Nanobody designs against a universal stress protein

The site on this universal stress protein posed a problem of mixed chemistry. Its helices and loops carried several acidic side chains, a pair of arginines and only a few nonpolar groups. A binder had to accommodate those charges and pay for the water it displaced with hydrogen bonds and close packing. All structures and binding outcomes described here were computational predictions, and none was measured.

Target sequence: MSLDTVLVAVGETDEDRIDALARTAADIAGPAGATVKLAHVFSKEGYRETRQALDFDRDAEVTPDVVAKRYVTIRELGDAMTDAGIEFTYHGAVGQEGETIVRLAEEFEADLVVVGGRKRSPTGKAVFGSTAQEVILNAPCPVTFVRGE

Starting nanobody (VHH): EVQLVESGGGLVQPGGSLRLSCAASGFNFSLNTLAWFRQAPGKEREGVSGIEILDSITYYADSVKGRFTISSDNAKNTVYLQMNSLRPEDTAVYYCARLKVVIIKGLPPSLVAYWGKGTLVTVSS

Modelled complex:
């Protein structure tokens, strides 16, 4: 079994762990010679609002991929992959975060999914949020969680 | 660690000028869009001006066009807001903000990734 494709999925609240996501992805994909799929997952409302705020040409075809490329998180991940010499592509997708990550993993035939975890509360009551549970239970491949600093 | 440190607020008479500064650290300054928002007493935060650092692409709310100028000094990782011809309605806490996206034509607060702590500007005779 080879590790050919790594999906790195980020959502709207992963800004504080981009460095950790990048390091994890590079540390795994680099030695394996894998390609990285960088995906930003939008909620429906977040996607609509972002499109309205961005300065697109009137006649331009605007897809989730185009909107994702305007996100600082995706651009920083891409720069990190470039600096590490790792091949990658940018992607955007709209939907419920967990279900969308699972769908992307299936579509890309990912061998590994890398995602951020939002569980950090000292209360510790919920080790995994609904996104994490959906991905762990339903992804077609292993999942790596990256905690924020 | 992301930090946005505002300075330059104060009391000024109508018609006067102030320059706000926002010193940024903990992220790649040139790859980002920084913006100023303000919140007057009893009102919601509103976008004032933004700058996409790499290409110096700027945005201004209609209420401040012609009076305010946003700029950056990339060597100092600092964004400035020059405020001229100040009016009493410009009185607010001004917040520096790092946006989630680059290249903008509007400044909804929902696109803010990180807020500064704010600096008070009071325009009063």
């Amino acid at each position: 079994m080879s590790l050919d494709t790594v999906l790195v999925a980020v959502g709207e609240t992963d800004e504080d762990r981009i460095d950790a996501l990048a390091r994890t992805a590079a540390d795994i994909a680099g030695p394996a010679g894998a390609t990285v799929k960088l995906a930003h997952v939008f909620s429906k409302e977040g996607y609509r609002e972002t499109r309205q705020a961005l300065d697109f040409d009137r006649d331009a075809e605007v897809t989730p991929d185009v909107v994702a490329k305007r996100y600082v998180t995706i651009r920083e991940l891409g720069d990190a992959m470039t600096d590490a010499g790792i091949e990658f592509t940018y992607h955007g997708a709209v939907g419920q975060e967990g279900e969308t990550i699972v769908r992307l993993a299936e579509e890309f035939e990912a061998d590994l999914v890398v995602v951020g975890g939002r569980k950090r509360s000292p209360t510790g009551k919920a080790v995994f949020g609904s996104t994490a549970q959906e991905v762990i239970l339903n992804a077609p491949c292993p999942v790596t969680f990256v905690r924020g600093e | 660690e992301v930090q946005l440190v505002e300075s330059g607020g104060g009391l000024v008479q109508p018609g006067g000028s102030l320059r706000l500064s926002c010193a940024a650290s903990g992220f790649n300054f040139s790859l980002n869009t920084l913006a100023w928002f303000r919140q007057a007493p009893g009102k919601e935060r509103e976008g004032v001006s933004g700058i996409e650092i790499l290409d110096s692409i700027t945005y201004y709310a209609d209420s401040v066009k012609g009076r305010f100028t946003i700029s950056s000094d990339n060597a100092k990782n600092t964004v400035y807001l020059q405020m001229n011809s100040l009016r009493p309605e410009d009185t607010a806490v001004y917040y520096c903000a790092r946006l989630k996206v680059v290249i903008i034509k509007g400044l909804p607060p929902s696109l803010v990734a990180y807020w500064g702590k704010g600096t008070l500007v009071t325009v009063s005779s």

Residues are numbered sequentially along each chain, without an antibody numbering scheme. At the start, the binder's CDR3 loop made most of the contacts. Its Lys100 and Val102 formed backbone hydrogen bonds with target Val72 and Arg70, Val101 lay against target Leu54 and Tyr71, and Arg98 formed a salt bridge with target Glu76. Further along, binder Lys105 rested on target Asp55, and Pro108 and Leu111 on target Ala53. From CDR1, Leu31 met target Asp79. Each design was made from, and compared with, the best so far, called the baseline. All changes were in the binder.

Design 1. Val101→Leu was inferior to the starting nanobody by the score. The valine had packed against target Leu54 and Tyr71, but with leucine no reliable binding pose was predicted. Valine is short and branches next to the backbone, which favors an extended chain, so the longer leucine may have fitted poorly between the loop's two backbone hydrogen bonds. Valine stayed.

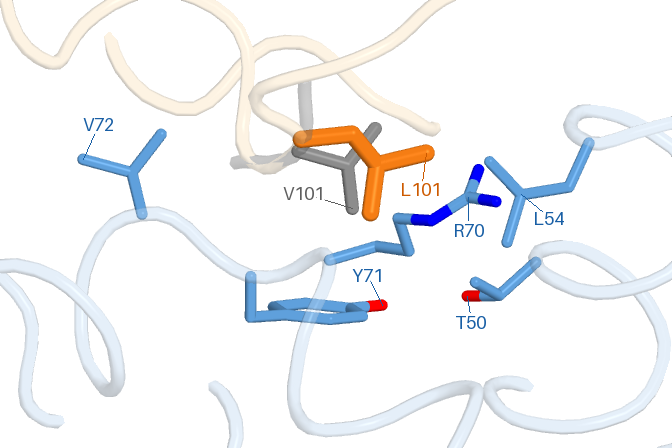
Val101→Leu near target Leu54, Arg70 and Tyr71, with the old side chain in gray, the new one in orange and target residues in blue. Only one of the repeated predictions is pictured each time, with dashes for its possible hydrogen bonds; only those that persist from model to model count as bonds in the text.

Design 2. Ile103→Lys + Ile104→Arg was superior by the score and became the baseline. Both isoleucines had only grazed the target. Lys103 now packed on target Arg70, and its backbone hydrogen-bonded to that residue and to the backbone of target Asp55. Arg104 remained peripheral, and binder Pro108 lost its contact with target Ala53. The new bonds and the added positive charge near an acidic site were plausible contributors, but the two changes were not separated.

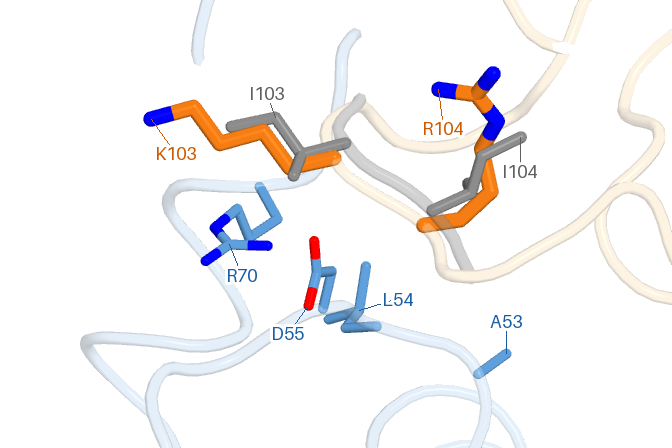
Ile103→Lys + Ile104→Arg with target Ala53, Leu54, Asp55 and Arg70.

Design 3. Arg104→Pro gave a design superior by the score, and it was carried forward. Proline brushed target Ala53, Leu54 and Asp55 just as arginine had, so the contacts did not explain the gain. A positive charge was evidently not required here. Proline restricts the backbone and may have held the loop in a shape that suited its neighbors' bonds.

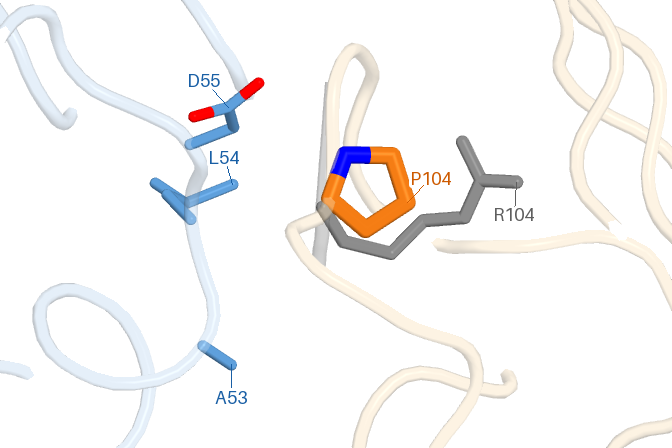
Arg104→Pro beside target Ala53, Leu54 and Asp55.

Design 4. Asn28→Ser left the score about level, and the baseline stood. This CDR1 asparagine had sat at the fringe of target Glu76 and Asp79, and serine only skimmed Glu76. Exchanging two neutral polar groups with so little contact apparently cost little.

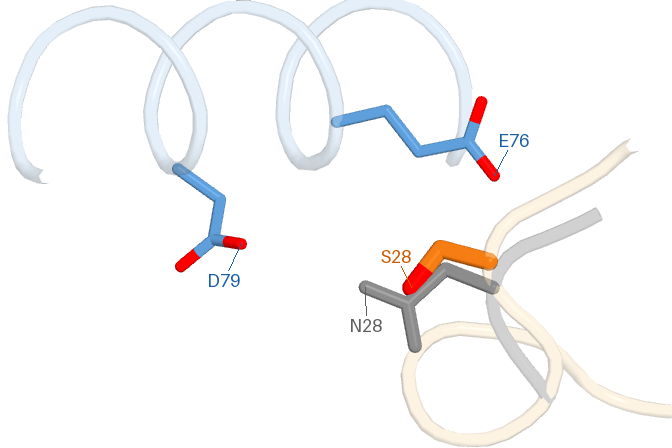
Asn28→Ser near target Glu76 and Asp79.

Design 5. Gly106→Phe was neither superior nor inferior by the score and was not kept. Glycine had scarcely reached target Ala53, whereas the ring lay against both Gln52 and Ala53. Binder Pro108 and Leu111 also gained contacts with target Ala53 and Thr50, respectively. The extra packing brought no predicted advantage, perhaps because it was offset by losing glycine's backbone freedom.

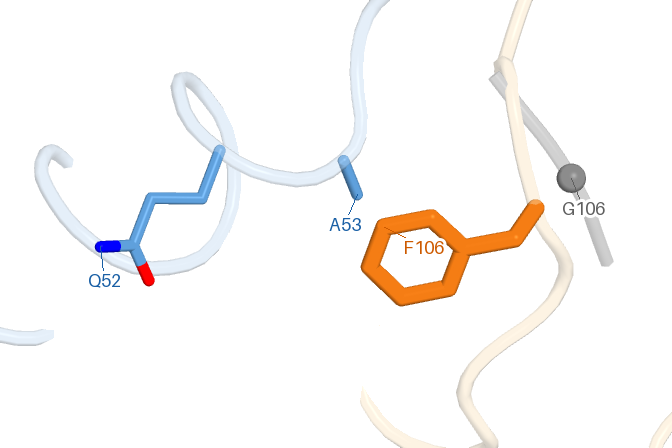
Gly106→Phe with target Gln52 and Ala53.

Design 6. With Lys103→Pro, the design was far inferior by the score and was dropped. Lysine had linked target Asp55 and Arg70 through backbone hydrogen bonds, and the proline variant had no dependable pose. Proline lacks an amide hydrogen and constrains the chain. The residue that helped at position 104 was therefore probably incompatible with a position whose backbone bonded to the target.

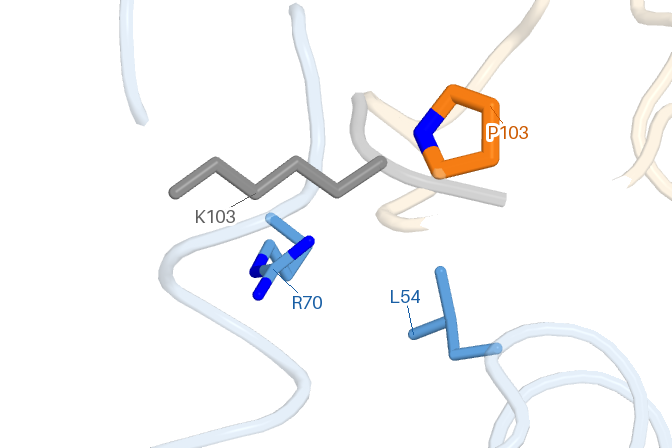
Lys103→Pro near target Leu54 and Arg70.

Design 7. Lys103→Gly also proved inferior by the score, so lysine remained. Glycine kept the backbone bond to target Arg70 but lost the packing on it and the bond to target Asp55. Binder Lys100 lost a salt bridge that it made with target Glu12 in the baseline, while binder Asn28 gained a hydrogen bond to target Asp79. Since glycine has an amide hydrogen, the result suggested that the lysine side chain helped position the backbone.

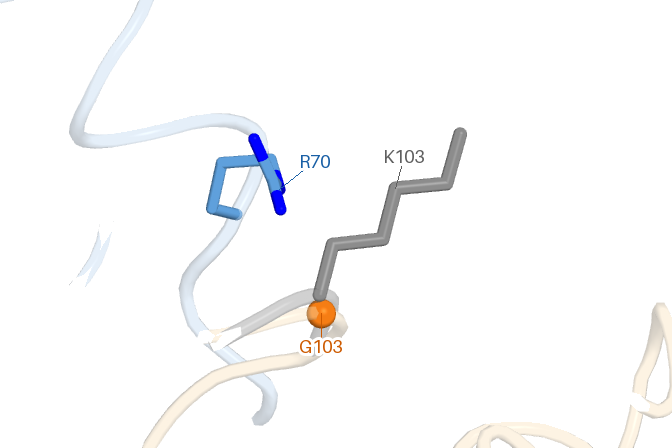
Lys103→Gly beside target Arg70.

Design 8. Phe27→Trp scored much like the baseline and was not adopted. The larger CDR1 ring turned a glancing contact with target Glu76 into packing, but binder Asn32 lost its hydrogen bond to that same glutamate. The gain and loss may have cancelled.

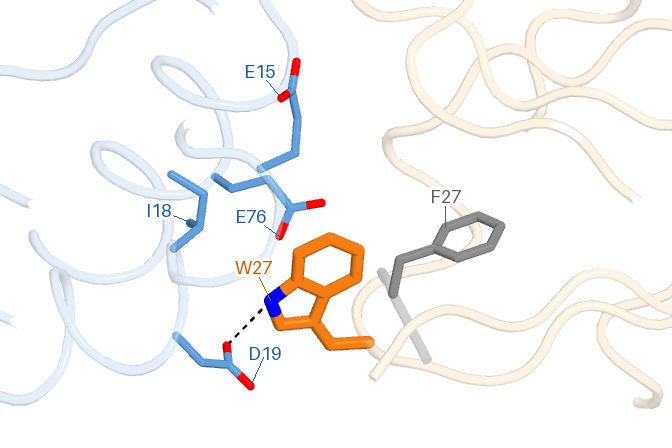
Phe27→Trp with target Glu15, Ile18, Asp19 and Glu76.

Design 9. Asn32→His made no clear difference to the score, and asparagine was retained. Histidine, also a hydrogen-bond donor, preserved the bond to target Glu76 and added packing on target Val72. Meanwhile, binder Leu31 came away from Glu76, and binder Lys105 stopped packing on target Ala53. Either donor seemed adequate here.

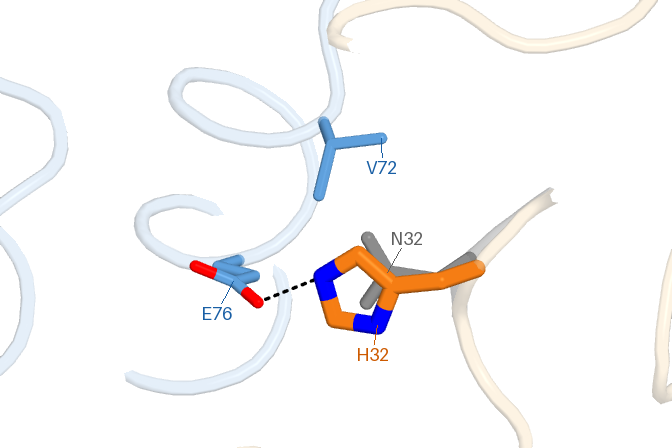
Asn32→His with target Val72 and Glu76.

Design 10. Asn28→Thr was on a par with the baseline by the score and was set aside. Like serine, threonine lost the faint contact with target Asp79 and only brushed Glu76. The position appeared indifferent to which small neutral polar residue it held.

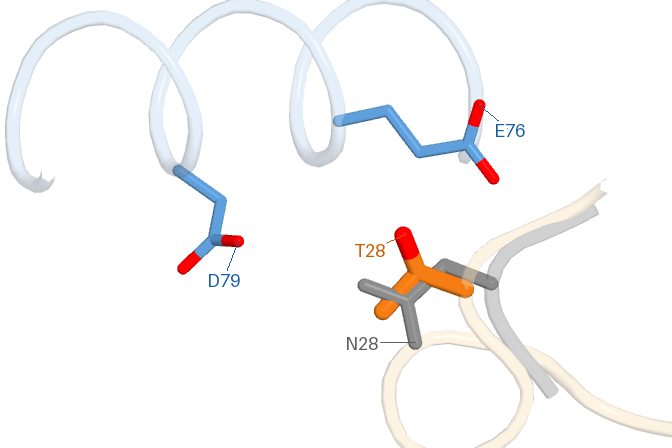
Asn28→Thr near target Glu76 and Asp79.

Design 11. Lys105→Trp came out far inferior by the score and was discarded. Lysine had hydrogen-bonded to the backbone of target Gln52, made a backbone-to-backbone bond with Ala53, and packed along Ala53, Leu54 and Asp55. Tryptophan kept only the Ala53 bond and the Asp55 packing. Binder Lys103 also lost its bond to Asp55 and its packing on target Arg70. A slender chain with a positive tip probably suited the exposed carbonyls and nearby aspartate better than a broad ring.

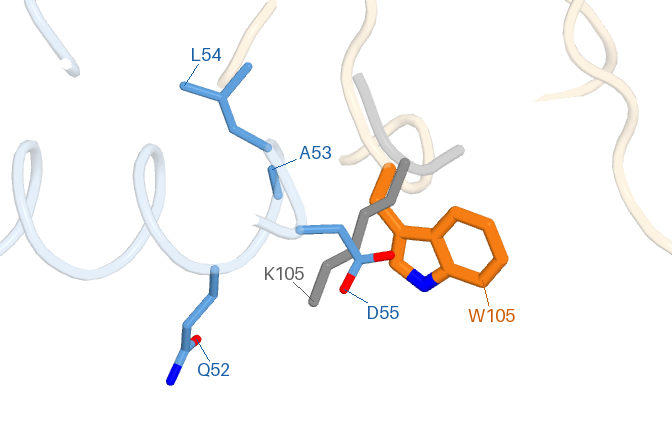
Lys105→Trp with target Gln52, Ala53, Leu54 and Asp55.

Design 12. The score was essentially unchanged by Leu31→Asn, and leucine stayed. Packing against target Glu76 and Asp79 was replaced by a hydrogen bond to Asp79, while binder Asn32 lost its bond to Glu76. An amide is a reasonable partner for a carboxylate, but here it seemed only to trade one set of contacts for another.

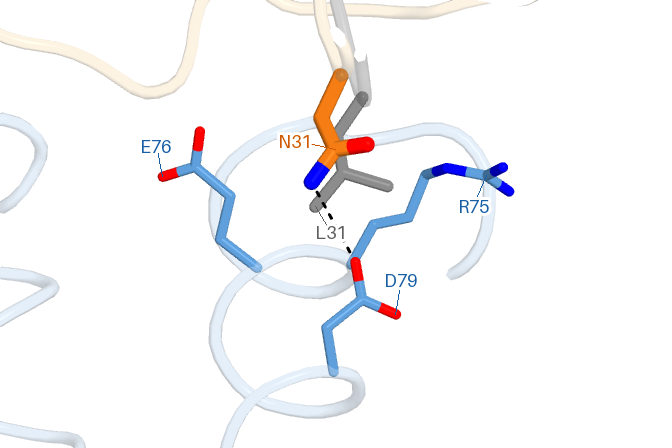
Leu31→Asn with target Arg75, Glu76 and Asp79.

Design 13. Asn28→Glu was inferior by the score and was rejected. Glutamate only skimmed target Glu76, as serine and threonine had without penalty, so the contacts did not account for the difference. Charge was the likelier cause, since a carboxylate near target Glu76 and Asp79 could be repelled without touching either.

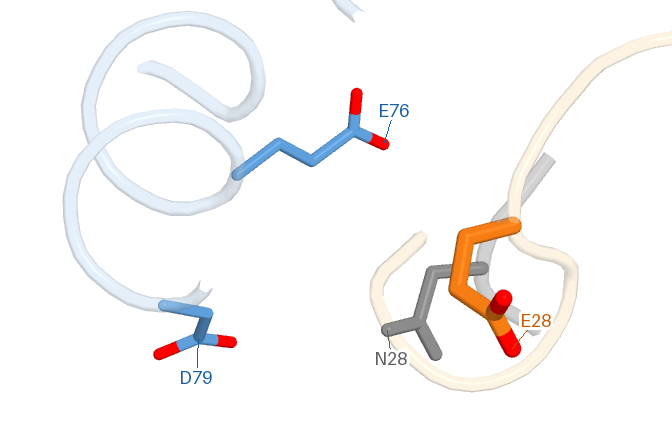
Asn28→Glu near target Glu76 and Asp79.

Design 14. Lys105→Met yielded a design far inferior by the score, leaving the baseline in place. Methionine kept none of lysine's contacts with target Gln52 through Asp55. Binder Lys103 lost both hydrogen bonds and its packing on target Arg70, settling against Leu54 instead. Binder Pro108 and Leu111 gained contacts with target Ala53 and Thr50, which did not compensate. Methionine is flexible and close to lysine in size, so bulk alone could not explain the losses at this position. Both methionine and tryptophan lacked the charged amine.

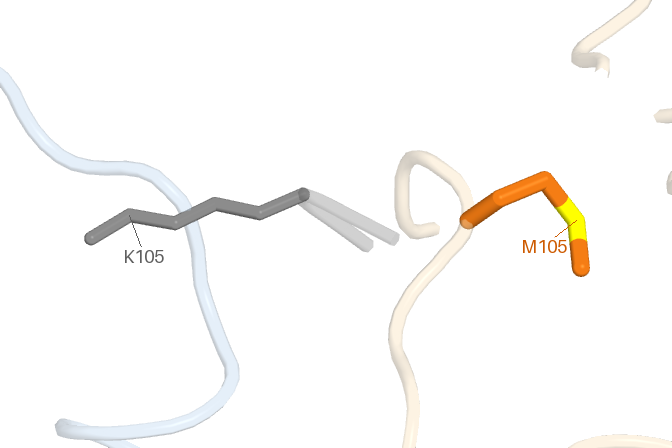
Lys105→Met, with the old binder laid onto the new pose and no target residue close enough to be drawn.

Design 15. By the score, Lys103→Ser was inferior, and lysine was kept. Like glycine, serine retained the backbone bond to target Arg70 but neither the packing on it nor the bond to target Asp55. Binder Lys105 also stopped packing on target Ala53. A small polar group thus seemed no substitute for lysine, although these variants could not distinguish its length from its charge.

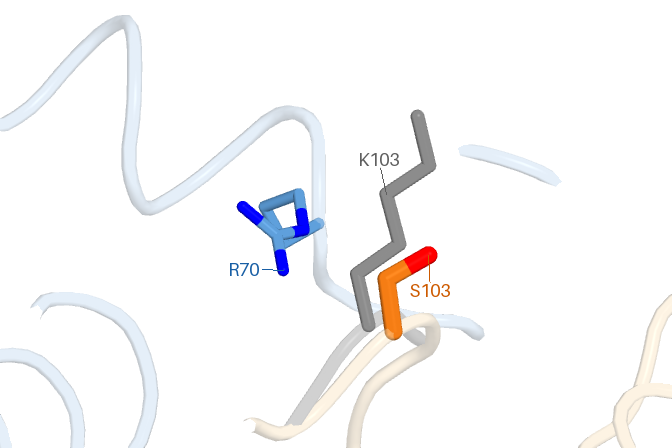
Lys103→Ser beside target Arg70.

Design 16. Ser30→Arg was superior by the score and became the new baseline. Serine had made no lasting contact, whereas arginine reached from CDR1 to form a salt bridge with target Asp79. Its length and positive charge suited this acidic helix face, and the new ion pair was the likely source of the gain.

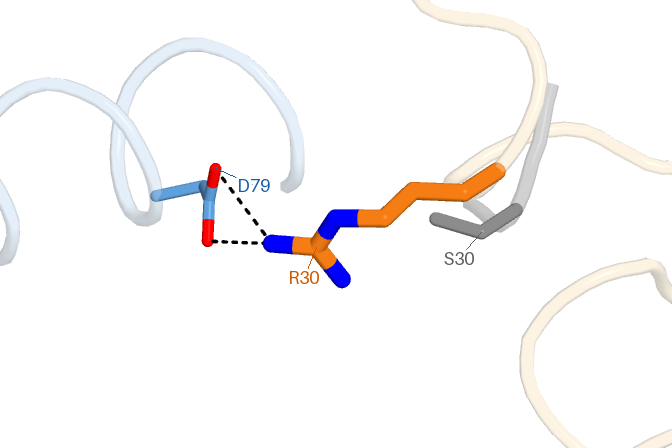
Ser30→Arg with target Asp79.

Design 17. Leu31→Phe was inferior by the score to the baseline containing Arg30 and was not kept. The ring still packed on target Asp79 but no longer on Glu76. That glutamate also lost its contact with binder Asn28 and its salt bridge with binder Arg98. Because the smaller asparagine had been tolerated earlier, the ring's bulk may have disturbed the residues gathered around Glu76.

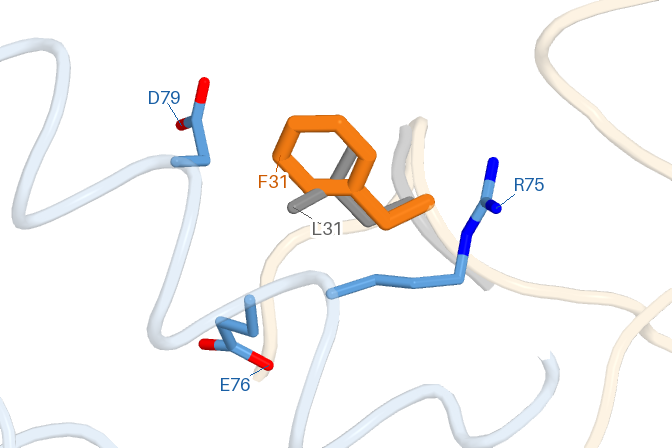
Leu31→Phe with target Arg75, Glu76 and Asp79.

Design 18. Asn28→Thr + Leu111→Met roughly matched the baseline by the score, and neither change was adopted. Asn28 had packed on target Glu76 in this baseline, while threonine only grazed Glu76 and Asp79. Methionine extended leucine's contact with target Ala53 to Glu49 and Thr50. Threonine alone had been neutral on an earlier baseline, so the wider packing probably added little, though methionine was not tested separately.

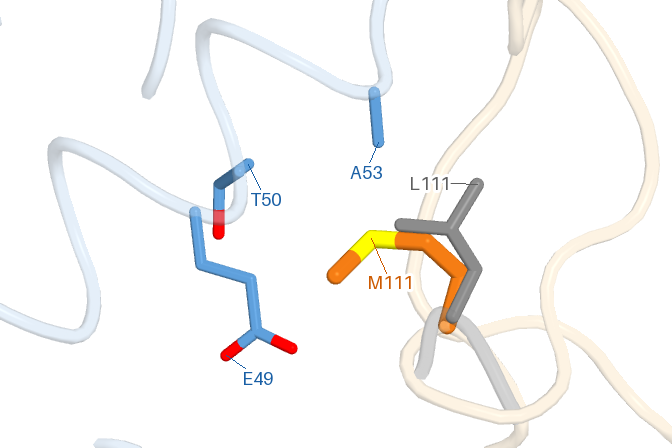
Leu111→Met with target Glu49, Thr50 and Ala53.

The best overall was design 16, which differed from the start by Ser30→Arg + Ile103→Lys + Ile104→Pro. It was far superior to the starting nanobody by the score, and its interface was predicted with confidence.

Final sequence: EVQLVESGGGLVQPGGSLRLSCAASGFNFRLNTLAWFRQAPGKEREGVSGIEILDSITYYADSVKGRFTISSDNAKNTVYLQMNSLRPEDTAVYYCARLKVVKPKGLPPSLVAYWGKGTLVTVSS

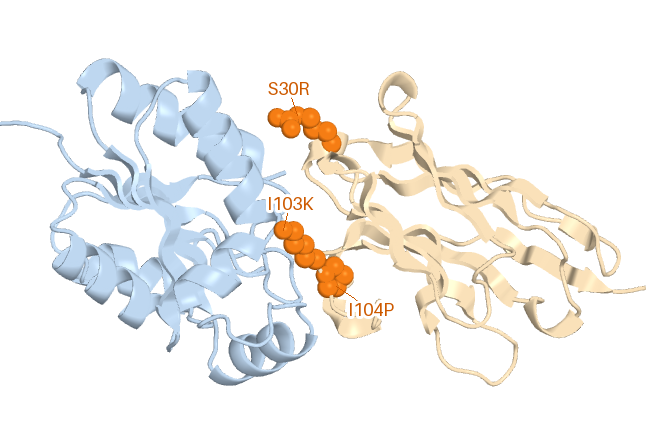
The final complex, with the target in pale blue, the binder in pale orange and the side chains that differ from the start as orange spheres.

The predictions favored a CDR3 that bonded to the target's backbone. Binder Lys100 paired with target Val72, Val102 with Arg70, Lys103 with Asp55, and Lys105 with Ala53 and Gln52. Lysine was preferred to every replacement tried at 103 and 105, compact valine to leucine at 101, and proline to arginine at the lightly contacting 104.

They also favored positive charges and hydrogen-bond donors facing the target's acids: binder Arg30 for Asp79, Arg98 and Asn32 for Glu76, and Lys100 for Glu12. Positions 98, 100 and 102 were never varied, so their roles rested on modelled contacts alone. Position 28 accepted small neutral polar residues, 31 leucine or asparagine, and 32 asparagine or histidine.

The changes to avoid, on these predictions, were proline or very small residues at 103, uncharged hydrophobic residues at 105, an acid at 28 and a bulky ring at 31. Extra nonpolar packing at 27, 106 or 111 brought no clear gain in predicted binding, whereas preserving the backbone bonds and complementing the target's charges served best.